# Designing a minibinder for a Mycetocola YbaB/EbfC family protein

The target, a YbaB/EbfC family DNA-binding protein from Mycetocola: MIQDPDEVLAGIDEDVRRAERRMAAQAQLVETMGQLRGIATDRGRDITVEVDTSGAITNLKLTDRATALGGTKLAPEILRVVADARGNLQEQMLASAQELLGEDDPALGALRAEVEDHRERQERAAGFHGEGLRVDGPRLGGPRPGGPRLGDPR

The starting minibinder, 87 residues long: MSSSSNLSLFLRMLPKLLKQEMKEEISEMKSKGAQLAFVELFVKSSGKEVRKKDPSISDEEFEEFKEEMEEIEEELFELIKEIYRKR

Modelled complex:
Amino acid sequence: MIQDPDEVLAGIDEDVRRAERRMAAQAQLVETMGQLRGIATDRGRDITVEVDTSGAITNLKLTDRATALGGTKLAPEILRVVADARGNLQEQMLASAQELLGEDDPALGALRAEVEDHRERQERAAGFHGEGLRVDGPRLGGPRPGGPRLGDPR
Amino acid sequence: MSSSSNLSLFLRMLPKLLKQEMKEEISEMKSKGAQLAFVELFVKSSGKEVRKKDPSISDEEFEEFKEEMEEIEEELFELIKEIYRKR
């Protein structure tokens, strides 16, 4: 292969400029994905929850009617709406990933499968009885240990 | 518990999006050396950007993200080397 030094230098300079623009775009992608929020309400519109990408509850609204239920009845309903808000955010993340990757990208398939697996686990817990609601009440879920040895969440 | 958190999904989703970004840029570059350097820099900067966006990420969660990005880095290094080897 014959290399003209001027052509090599011009190619490198162009590659450097594109790389710099792509690095700036990386920051924007991280910011955009991290700004997504999930929101949910119960059927009676008595409970509204908003969560961020860390899973933290960033807003909780209750009507006076909801508060009249008493804590024993209200707490499980709040937990259900929190789970719904987190699921809605996961769907928004998938929608954003689909927009960026394209419908047929294999990575999107893997991400969809993970979200569906979370949903199936949640449905099994809810379908048997409500005892699974005590795993991680209103607090942010704790960090996971790294790696594949993750046991079931409490 | 933490296995179903939105943060966990975010941290697993982001490497896949970033991998696609790198593949697209690599396809437009003309130099093996530049492609390898770009991938290395992009992977290293991704950790900085993620930690900037969410400083509350635990060290363990961050290490999992870094490990996945390093696996992607190795995969792309081999892809680049294979492209140039057949010539």

The site is mostly helical. Binder helix 1 lies along a hydrophobic groove formed by target Met33, Met93, Ala97, Leu100, Leu101 and Leu111, then passes target Arg18 and Arg22. Binder helix 2 covers the target surface from Ala19 to Gly34.

All structures and binding effects here come from computation, and none is a laboratory measurement. Each design changes binder residues in the parent, meaning the best design so far, and is compared with it.

## Helix 1 and the groove

The first design changes phenylalanine 10 to serine, leucine 17 to tryptophan and lysine 53 to tyrosine. In the parent, Phe10 rests on target Met33, Gly34 and Met93, and Leu17 on Met33, Ala97, Leu100 and Leu101. Lys53, in helix 2, forms a salt bridge with target Glu31. Together the changes are predicted to make binding far worse, and no reliable pose emerges. Serine may leave a cavity and tryptophan may crowd the groove, but their effects cannot be separated.

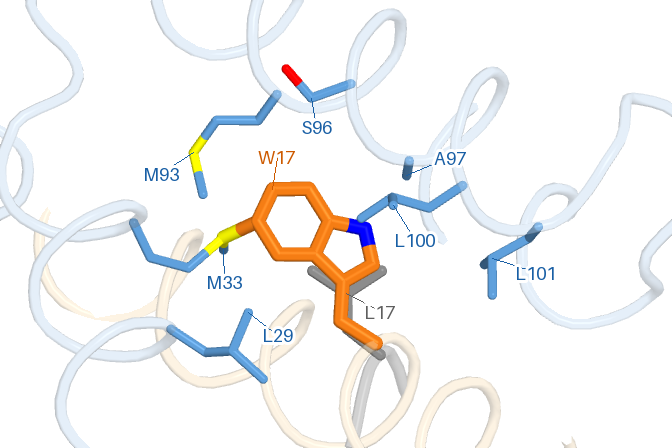
Leucine 17 to tryptophan, with the old side chain gray, the new one orange, and target residues including Met33, Ala97 and Leu101 blue. Only one of the repeated predictions is pictured each time, with dashes for its possible hydrogen bonds; the text follows the consensus of the predictions, so the two can differ.

Next come lysine 16 to arginine, leucine 18 to isoleucine and glutamate 61 to aspartate. Lys16 lies against target Ala107 and Leu111, Leu18 grazes target Gln26 and Leu29, and Glu61, in helix 3, has no lasting contact. This variant seems, in the model, to bind less strongly than the parent. Its placement is uncertain, so contacts cannot explain the result, although isoleucine and aspartate generally suit helices less well than the residues they replace.

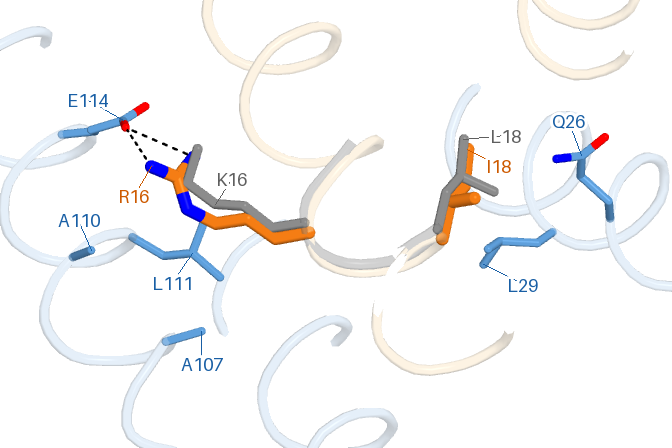
Lysine 16 to arginine and leucine 18 to isoleucine, with target Gln26, Leu29, Ala107 and Leu111.

Phenylalanine 10 to asparagine, made alone, replaces the ring that sits on target Met33, Gly34 and Met93. The change is expected to weaken the complex greatly, and the binder has no dependable pose. A small polar amide probably cannot replace a large nonpolar surface between the methionines.

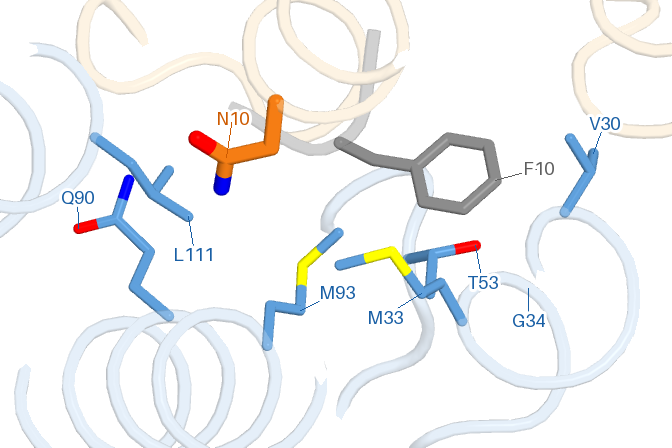
Phenylalanine 10 to asparagine, with target Met33, Gly34 and Met93.

Another design combines serine 5 to methionine, phenylalanine 10 to glutamate and lysine 16 to asparagine. Ser5 has no steady partner, while Phe10 and Lys16 touch the groove at target Met93 and Leu111, respectively. These changes make predicted binding far worse, with no trustworthy pose. Burying a charge at position 10 is a plausible cause, given the asparagine result, though the other changes may contribute.

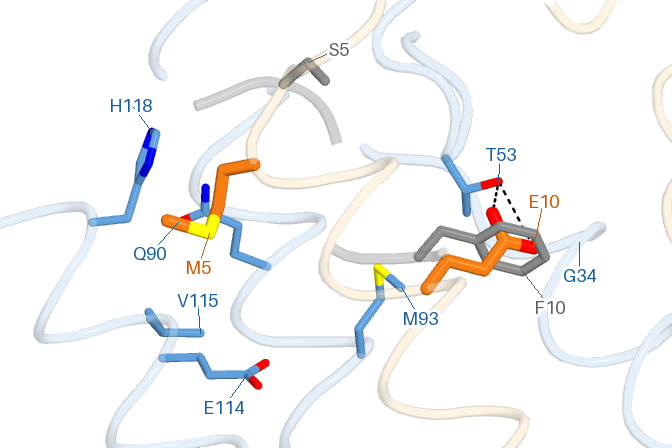
Phenylalanine 10 to glutamate and serine 5 to methionine, with target Gly34, Met93 and His118.

## The edges of the groove

Leucine 7 to serine alters a residue whose backbone hydrogen-bonds to that of target Thr53. The variant is modelled as binding about as strongly as the parent, which is retained. The pose shifts: Ser7 makes a backbone hydrogen bond to target His118, binder Leu9 takes over the bond to Thr53, and binder Asn6 loses target Gly55 and Gln90. This end of the helix apparently can trade one set of contacts for another.

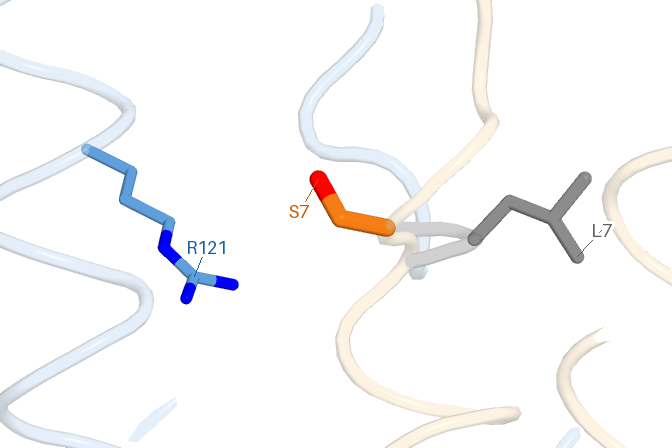
Leucine 7 to serine near target Arg121, with the old binder overlaid on the new pose.

Lysine 53 to methionine removes the charge from a side chain that lies across target Val30, Glu31 and Gly34 and pairs with Glu31. It is expected to leave the complex about as stable, and is not kept. Met53 holds on to Val30 and Gly34 without the salt bridge, suggesting that nonpolar packing is enough here.

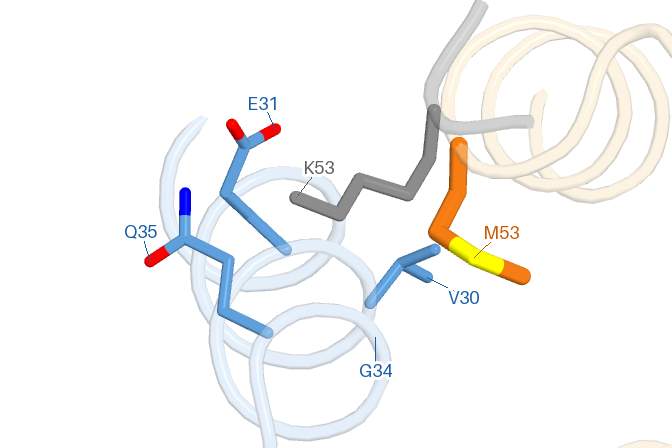
Lysine 53 to methionine, with target Val30, Glu31 and Gly34.

The next changes are leucine 9 to tyrosine, arginine 12 to tyrosine and glutamate 25 to proline. Leu9 touches target Gln90, Met93 and Val115. Arg12 pairs with target Glu114, and Glu25 with target Arg18 and Arg22. The combination makes computed binding far worse and gives no reliable pose. Lost charge pairs, added bulk and a helix-breaking proline could each be responsible.

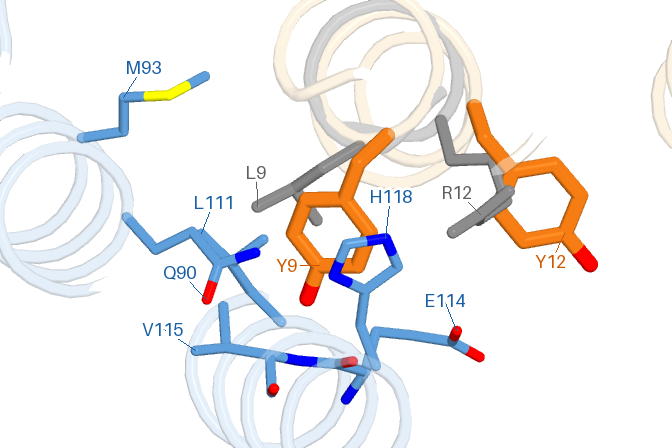
Leucine 9 and arginine 12 to tyrosine, with target Met93, Glu114 and Val115.

Leucine 7 to tyrosine puts a ring on the residue that bonds through its backbone to target Thr53. This variant seems to bind less strongly than the parent in the prediction. Tyr7 keeps the bond and adds packing on target Thr53 and Ser54, but binder Met13 loses target Ala97 and binder Lys16 loses target Ala107. The ring may gain its contacts at the cost of seating the helix less well.

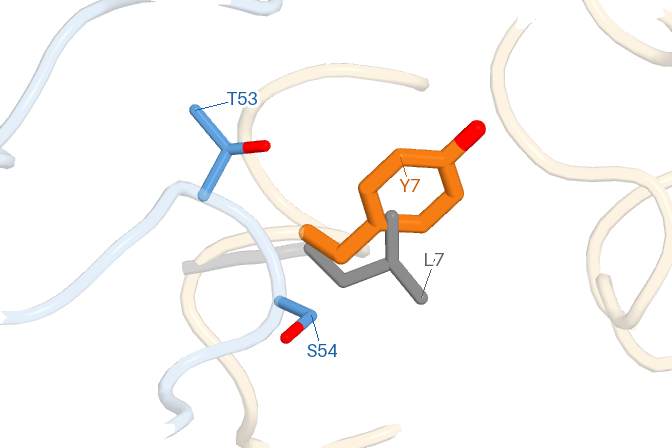
Leucine 7 to tyrosine, with target Thr53 and Ser54.

## The charged patch and the loop after helix 1

Leucine 7 to tyrosine returns, joined by lysine 30 to tyrosine and serine 31 to arginine. Leu7 bonds to target Thr53 as before. In the binder loop, Lys30 pairs with target Glu14 and bonds through its backbone to target Asp15, which Ser31 only brushes. The set is expected to weaken the complex greatly, and no clear pose remains. The drop exceeds that for Tyr7 alone, so the loop changes probably add a cost.

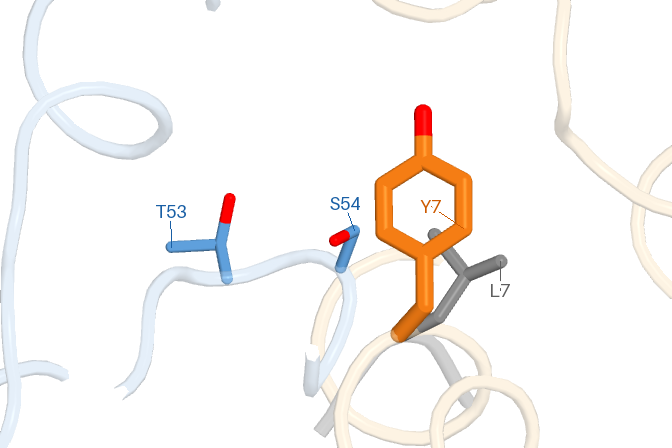
Leucine 7 to tyrosine in the three-change design, with target Thr53 and Ser54.

Glutamate 25 to glutamine comes with methionine 29 to proline and leucine 41 to phenylalanine. Glu25 bridges target Arg18 and Arg22, Met29 rests on target Asp15, and Leu41 just reaches target Met23. The changes make predicted binding far worse, leaving the binder's position uncertain. Glutamine lacks the charge that suits the arginines, but a stiffer loop or a bulkier helix 2 could also matter.

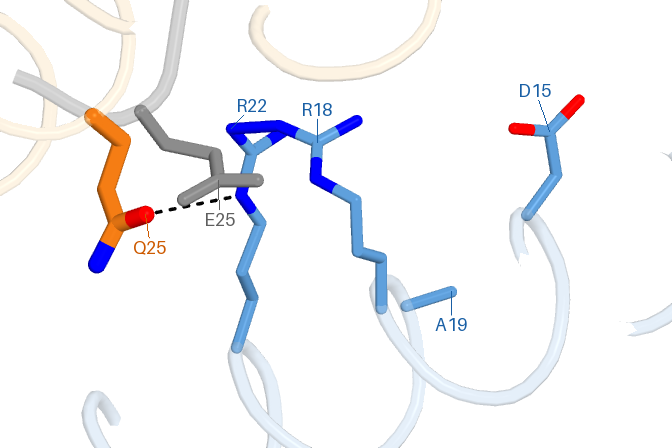
Glutamate 25 to glutamine, with target Arg18 and Arg22.

## The middle and tip of helix 1

Methionine 13 to arginine places a charge where the parent touches target Met33, Met93, Ala97 and Leu111. The variant is modelled as binding about as strongly as the parent and is not adopted. In a shifted pose, Arg13 keeps Leu111 and reaches target Glu114 for a salt bridge. That pairing may offset the lost groove contacts.

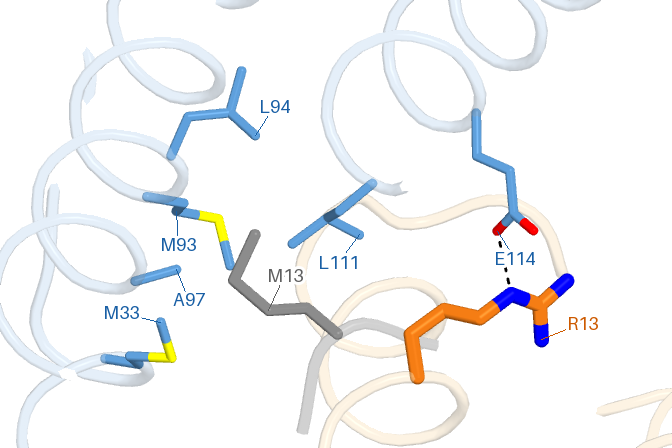
Methionine 13 to arginine, with target Met33, Met93, Leu111 and Glu114.

Lysine 16 to alanine shortens the side chain lying on target Ala107 and Leu111. It is expected to strengthen the complex, and this design becomes the parent. Ala16 only skims target Leu101 and Ala107, while binder Phe10 gains target Thr53 and binder Leu14 moves from target Val30 to Met33. Alanine favors helices, and removing a long charged chain from a nonpolar rim may let the helix settle better.

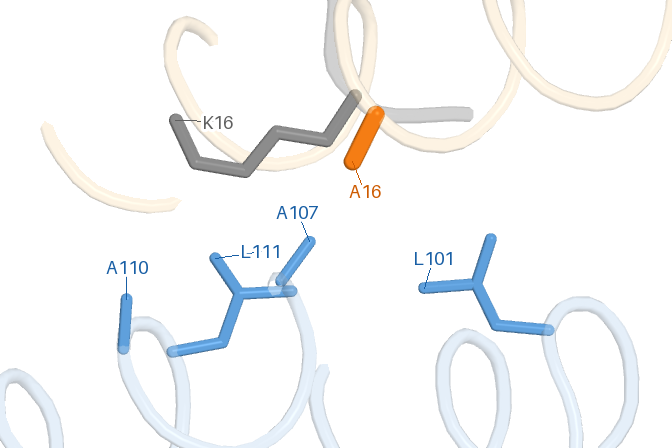
Lysine 16 to alanine, with target Leu101, Ala107 and Leu111.

The following design changes serine 3 to alanine, lysine 30 to histidine and glutamate 68 to isoleucine. Of these residues, only Lys30 has a steady contact, a backbone hydrogen bond to target Asp15. The changes improve predicted binding, and all three carry forward. Ala3 meets target Gly55, binder Met1 gains target Arg86 and Gln90, and His30 and Ile68 have no lasting partners. A better-seated N-terminus may be the reason, but no single change can be credited.

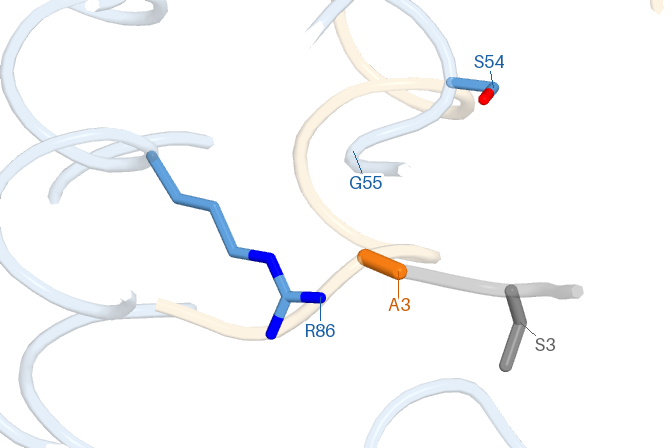
Serine 3 to alanine near target Ser54, Gly55 and Arg86, with the old binder overlaid on the new pose.

Asparagine 6 to glutamate is combined with methionine 13 to serine and glutamate 21 to methionine. Asn6 touches target Gly55 and Arg86, Met13 touches target Met33, Met93 and Leu111, and Glu21 pairs with target Arg22. In the model, this variant binds far less strongly than the parent. Glu6 gains a salt bridge to Arg86 and Met21 rests on target Arg22 and Ala25, but the pose shifts and Met1 and Ala3 lose contacts. Ser13 hardly reaches the groove and, unlike arginine, offers no compensating salt bridge, which may explain part of the loss.

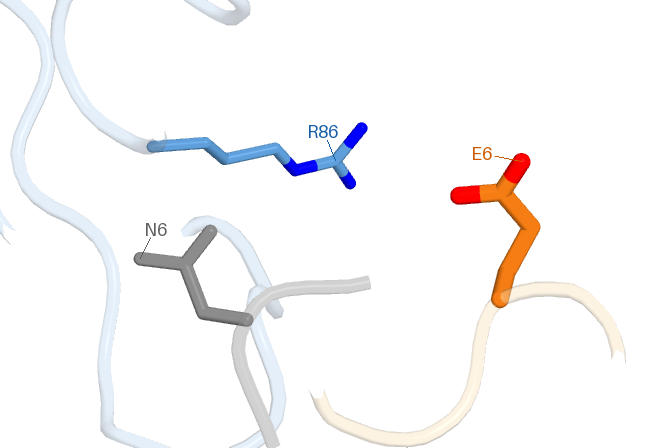
Asparagine 6 to glutamate beside target Arg86, with the old binder overlaid on the new pose.

## Helix 2 and the Glu114 side of the groove

The next design has serine 5 to glutamate, leucine 41 to alanine and lysine 53 to methionine. In this parent, Ser5 touches target His118 and bonds through its backbone to target Gln90, Leu41 rests on target Met23, and Lys53 pairs with target Glu31. The set is expected to strengthen the complex, and it becomes the parent. Glu5 keeps His118 and forms a salt bridge with target Arg121, Ala41 draws back from Met23, and Met53 covers target Val30 and Gly34. Met53 alone made little difference earlier, so the new bridge or the smaller residue 41 is a likelier source of the gain.

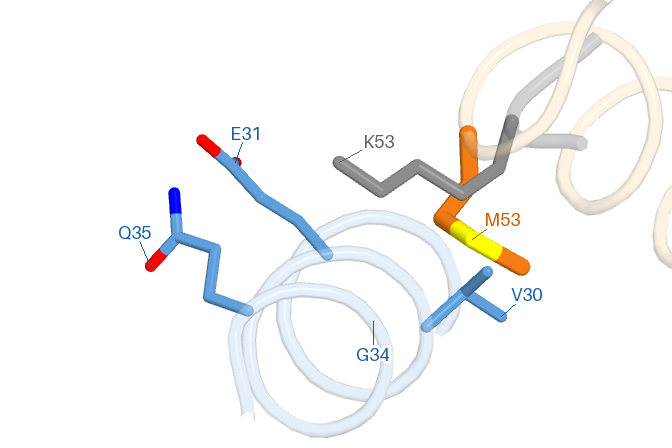
Lysine 53 to methionine in the three-change design, with target Val30, Glu31 and Gly34.

Serine 8 to arginine accompanies leucine 9 to phenylalanine and glutamate 21 to methionine. Ser8 hydrogen-bonds to target Glu114, Leu9 touches target Gln90, Met93, Leu111, Glu114 and Val115, and Glu21 pairs with target Arg22. Predicted binding is about the same, so the parent stays. Phe9 keeps the leucine's partners, Arg8 finds no steady one, and Met21 rests on target Ala25 and Gln26. Added packing may balance the lost polar bonds.

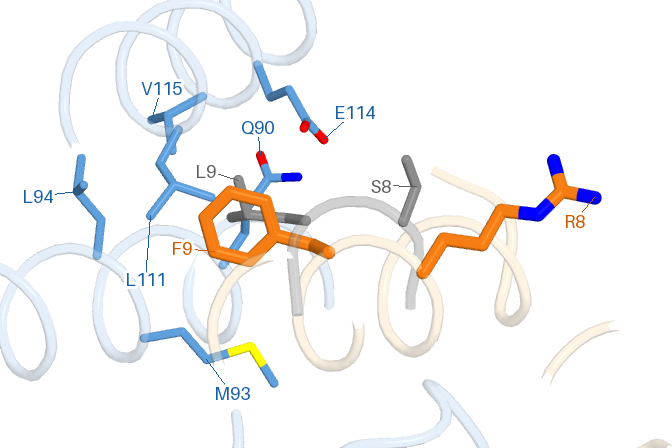
Leucine 9 to phenylalanine and serine 8 to arginine, with target Met93, Leu111, Glu114 and Val115.

Alanine 34 to threonine adds a hydroxyl at a helix 2 position with no steady contact in this parent. The variant is modelled as binding about as strongly and is not kept. Thr34 touches and hydrogen-bonds to target Asp15, but such a peripheral bond probably gains little over bonding to water.

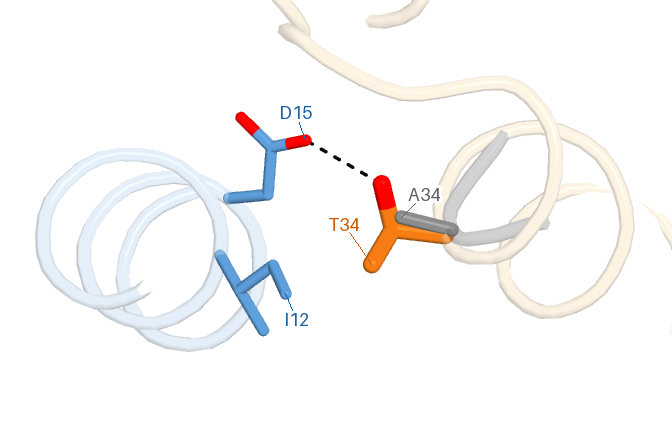
Alanine 34 to threonine near target Ile12 and Asp15, with the old binder overlaid on the new pose.

Leucine 9 to phenylalanine appears again, with serine 45 to asparagine and glutamate 49 to glycine. Leu9 sits by target Met93 and Val115, Ser45 hydrogen-bonds to target Gln26, and Glu49 lies on target Gln26, Ala27 and Val30. These changes are expected to weaken the complex. Phe9 adds target Leu94, but Asn45 trades its hydrogen bond for contact with target Met23, and Gly49 scarcely reaches Val30. Since Phe9 also appears in a design with unchanged predicted binding, the helix 2 changes are the likelier cause.

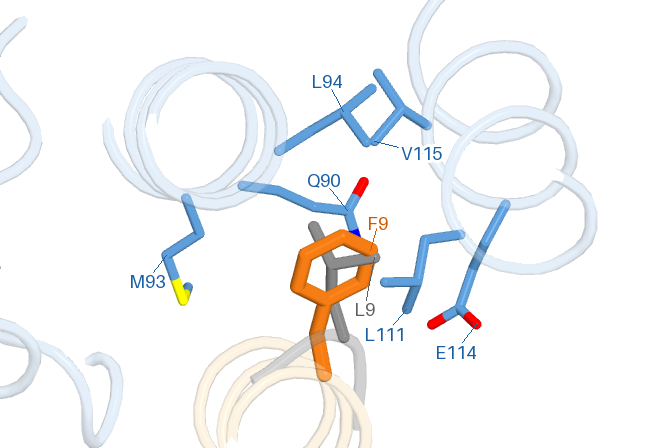
Leucine 9 to phenylalanine, with target Met93, Leu94 and Val115.

## The whole interface

The best design carries serine 3 to alanine, serine 5 to glutamate, lysine 16 to alanine, lysine 30 to histidine, leucine 41 to alanine, lysine 53 to methionine and glutamate 68 to isoleucine. It is predicted to bind far better than the starting design, with a confidently modelled interface.

Its sequence: MSASENLSLFLRMLPALLKQEMKEEISEMHSKGAQLAFVEAFVKSSGKEVRKMDPSISDEEFEEFKEIMEEIEEELFELIKEIYRKR

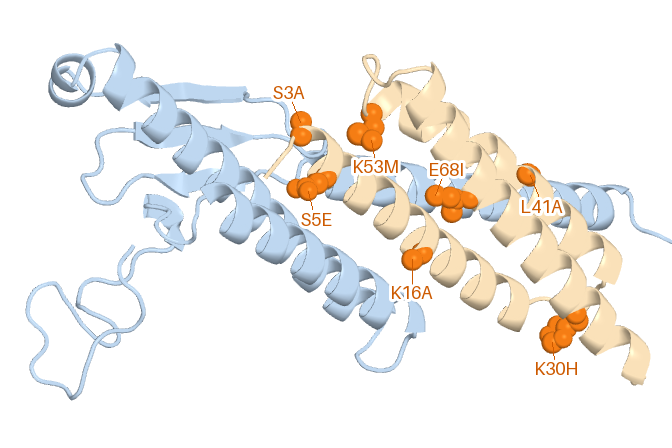
The final complex, with the target pale blue, the binder pale orange and side chains that differ from the start as orange spheres.

The predictions favor a hydrophobic face on helix 1, made of binder Leu9, Phe10, Met13, Leu14 and Leu17, against the groove around target Met33 and Met93. Position 10 has the clearest need for a large nonpolar side chain, as every design with a polar residue there fares far worse. Position 13 appears to need a long side chain, and position 16 does better with alanine than with lysine.

Around this core, the favored design matches charges, pairing binder Glu5 with target Arg121, binder Arg12 with target Glu114, and binder Glu21 and Glu25 with the target's Arg18 and Arg22 patch. These pairs are not tested singly, and Glu21 appears replaceable. On helix 2, binder Phe38 and Phe42 cover target Arg22, while Ser45 and Glu49 hold target Gln26. Position 53 accepts lysine or methionine over target Val30.

The predictions argue against tyrosine at binder position 7. On weaker evidence from combined changes, they also disfavor tryptophan at 17, serine at 13, proline at 25 or 29, and glycine at 49. An extra contact at the edge does not by itself improve predicted binding, particularly if the groove contacts loosen.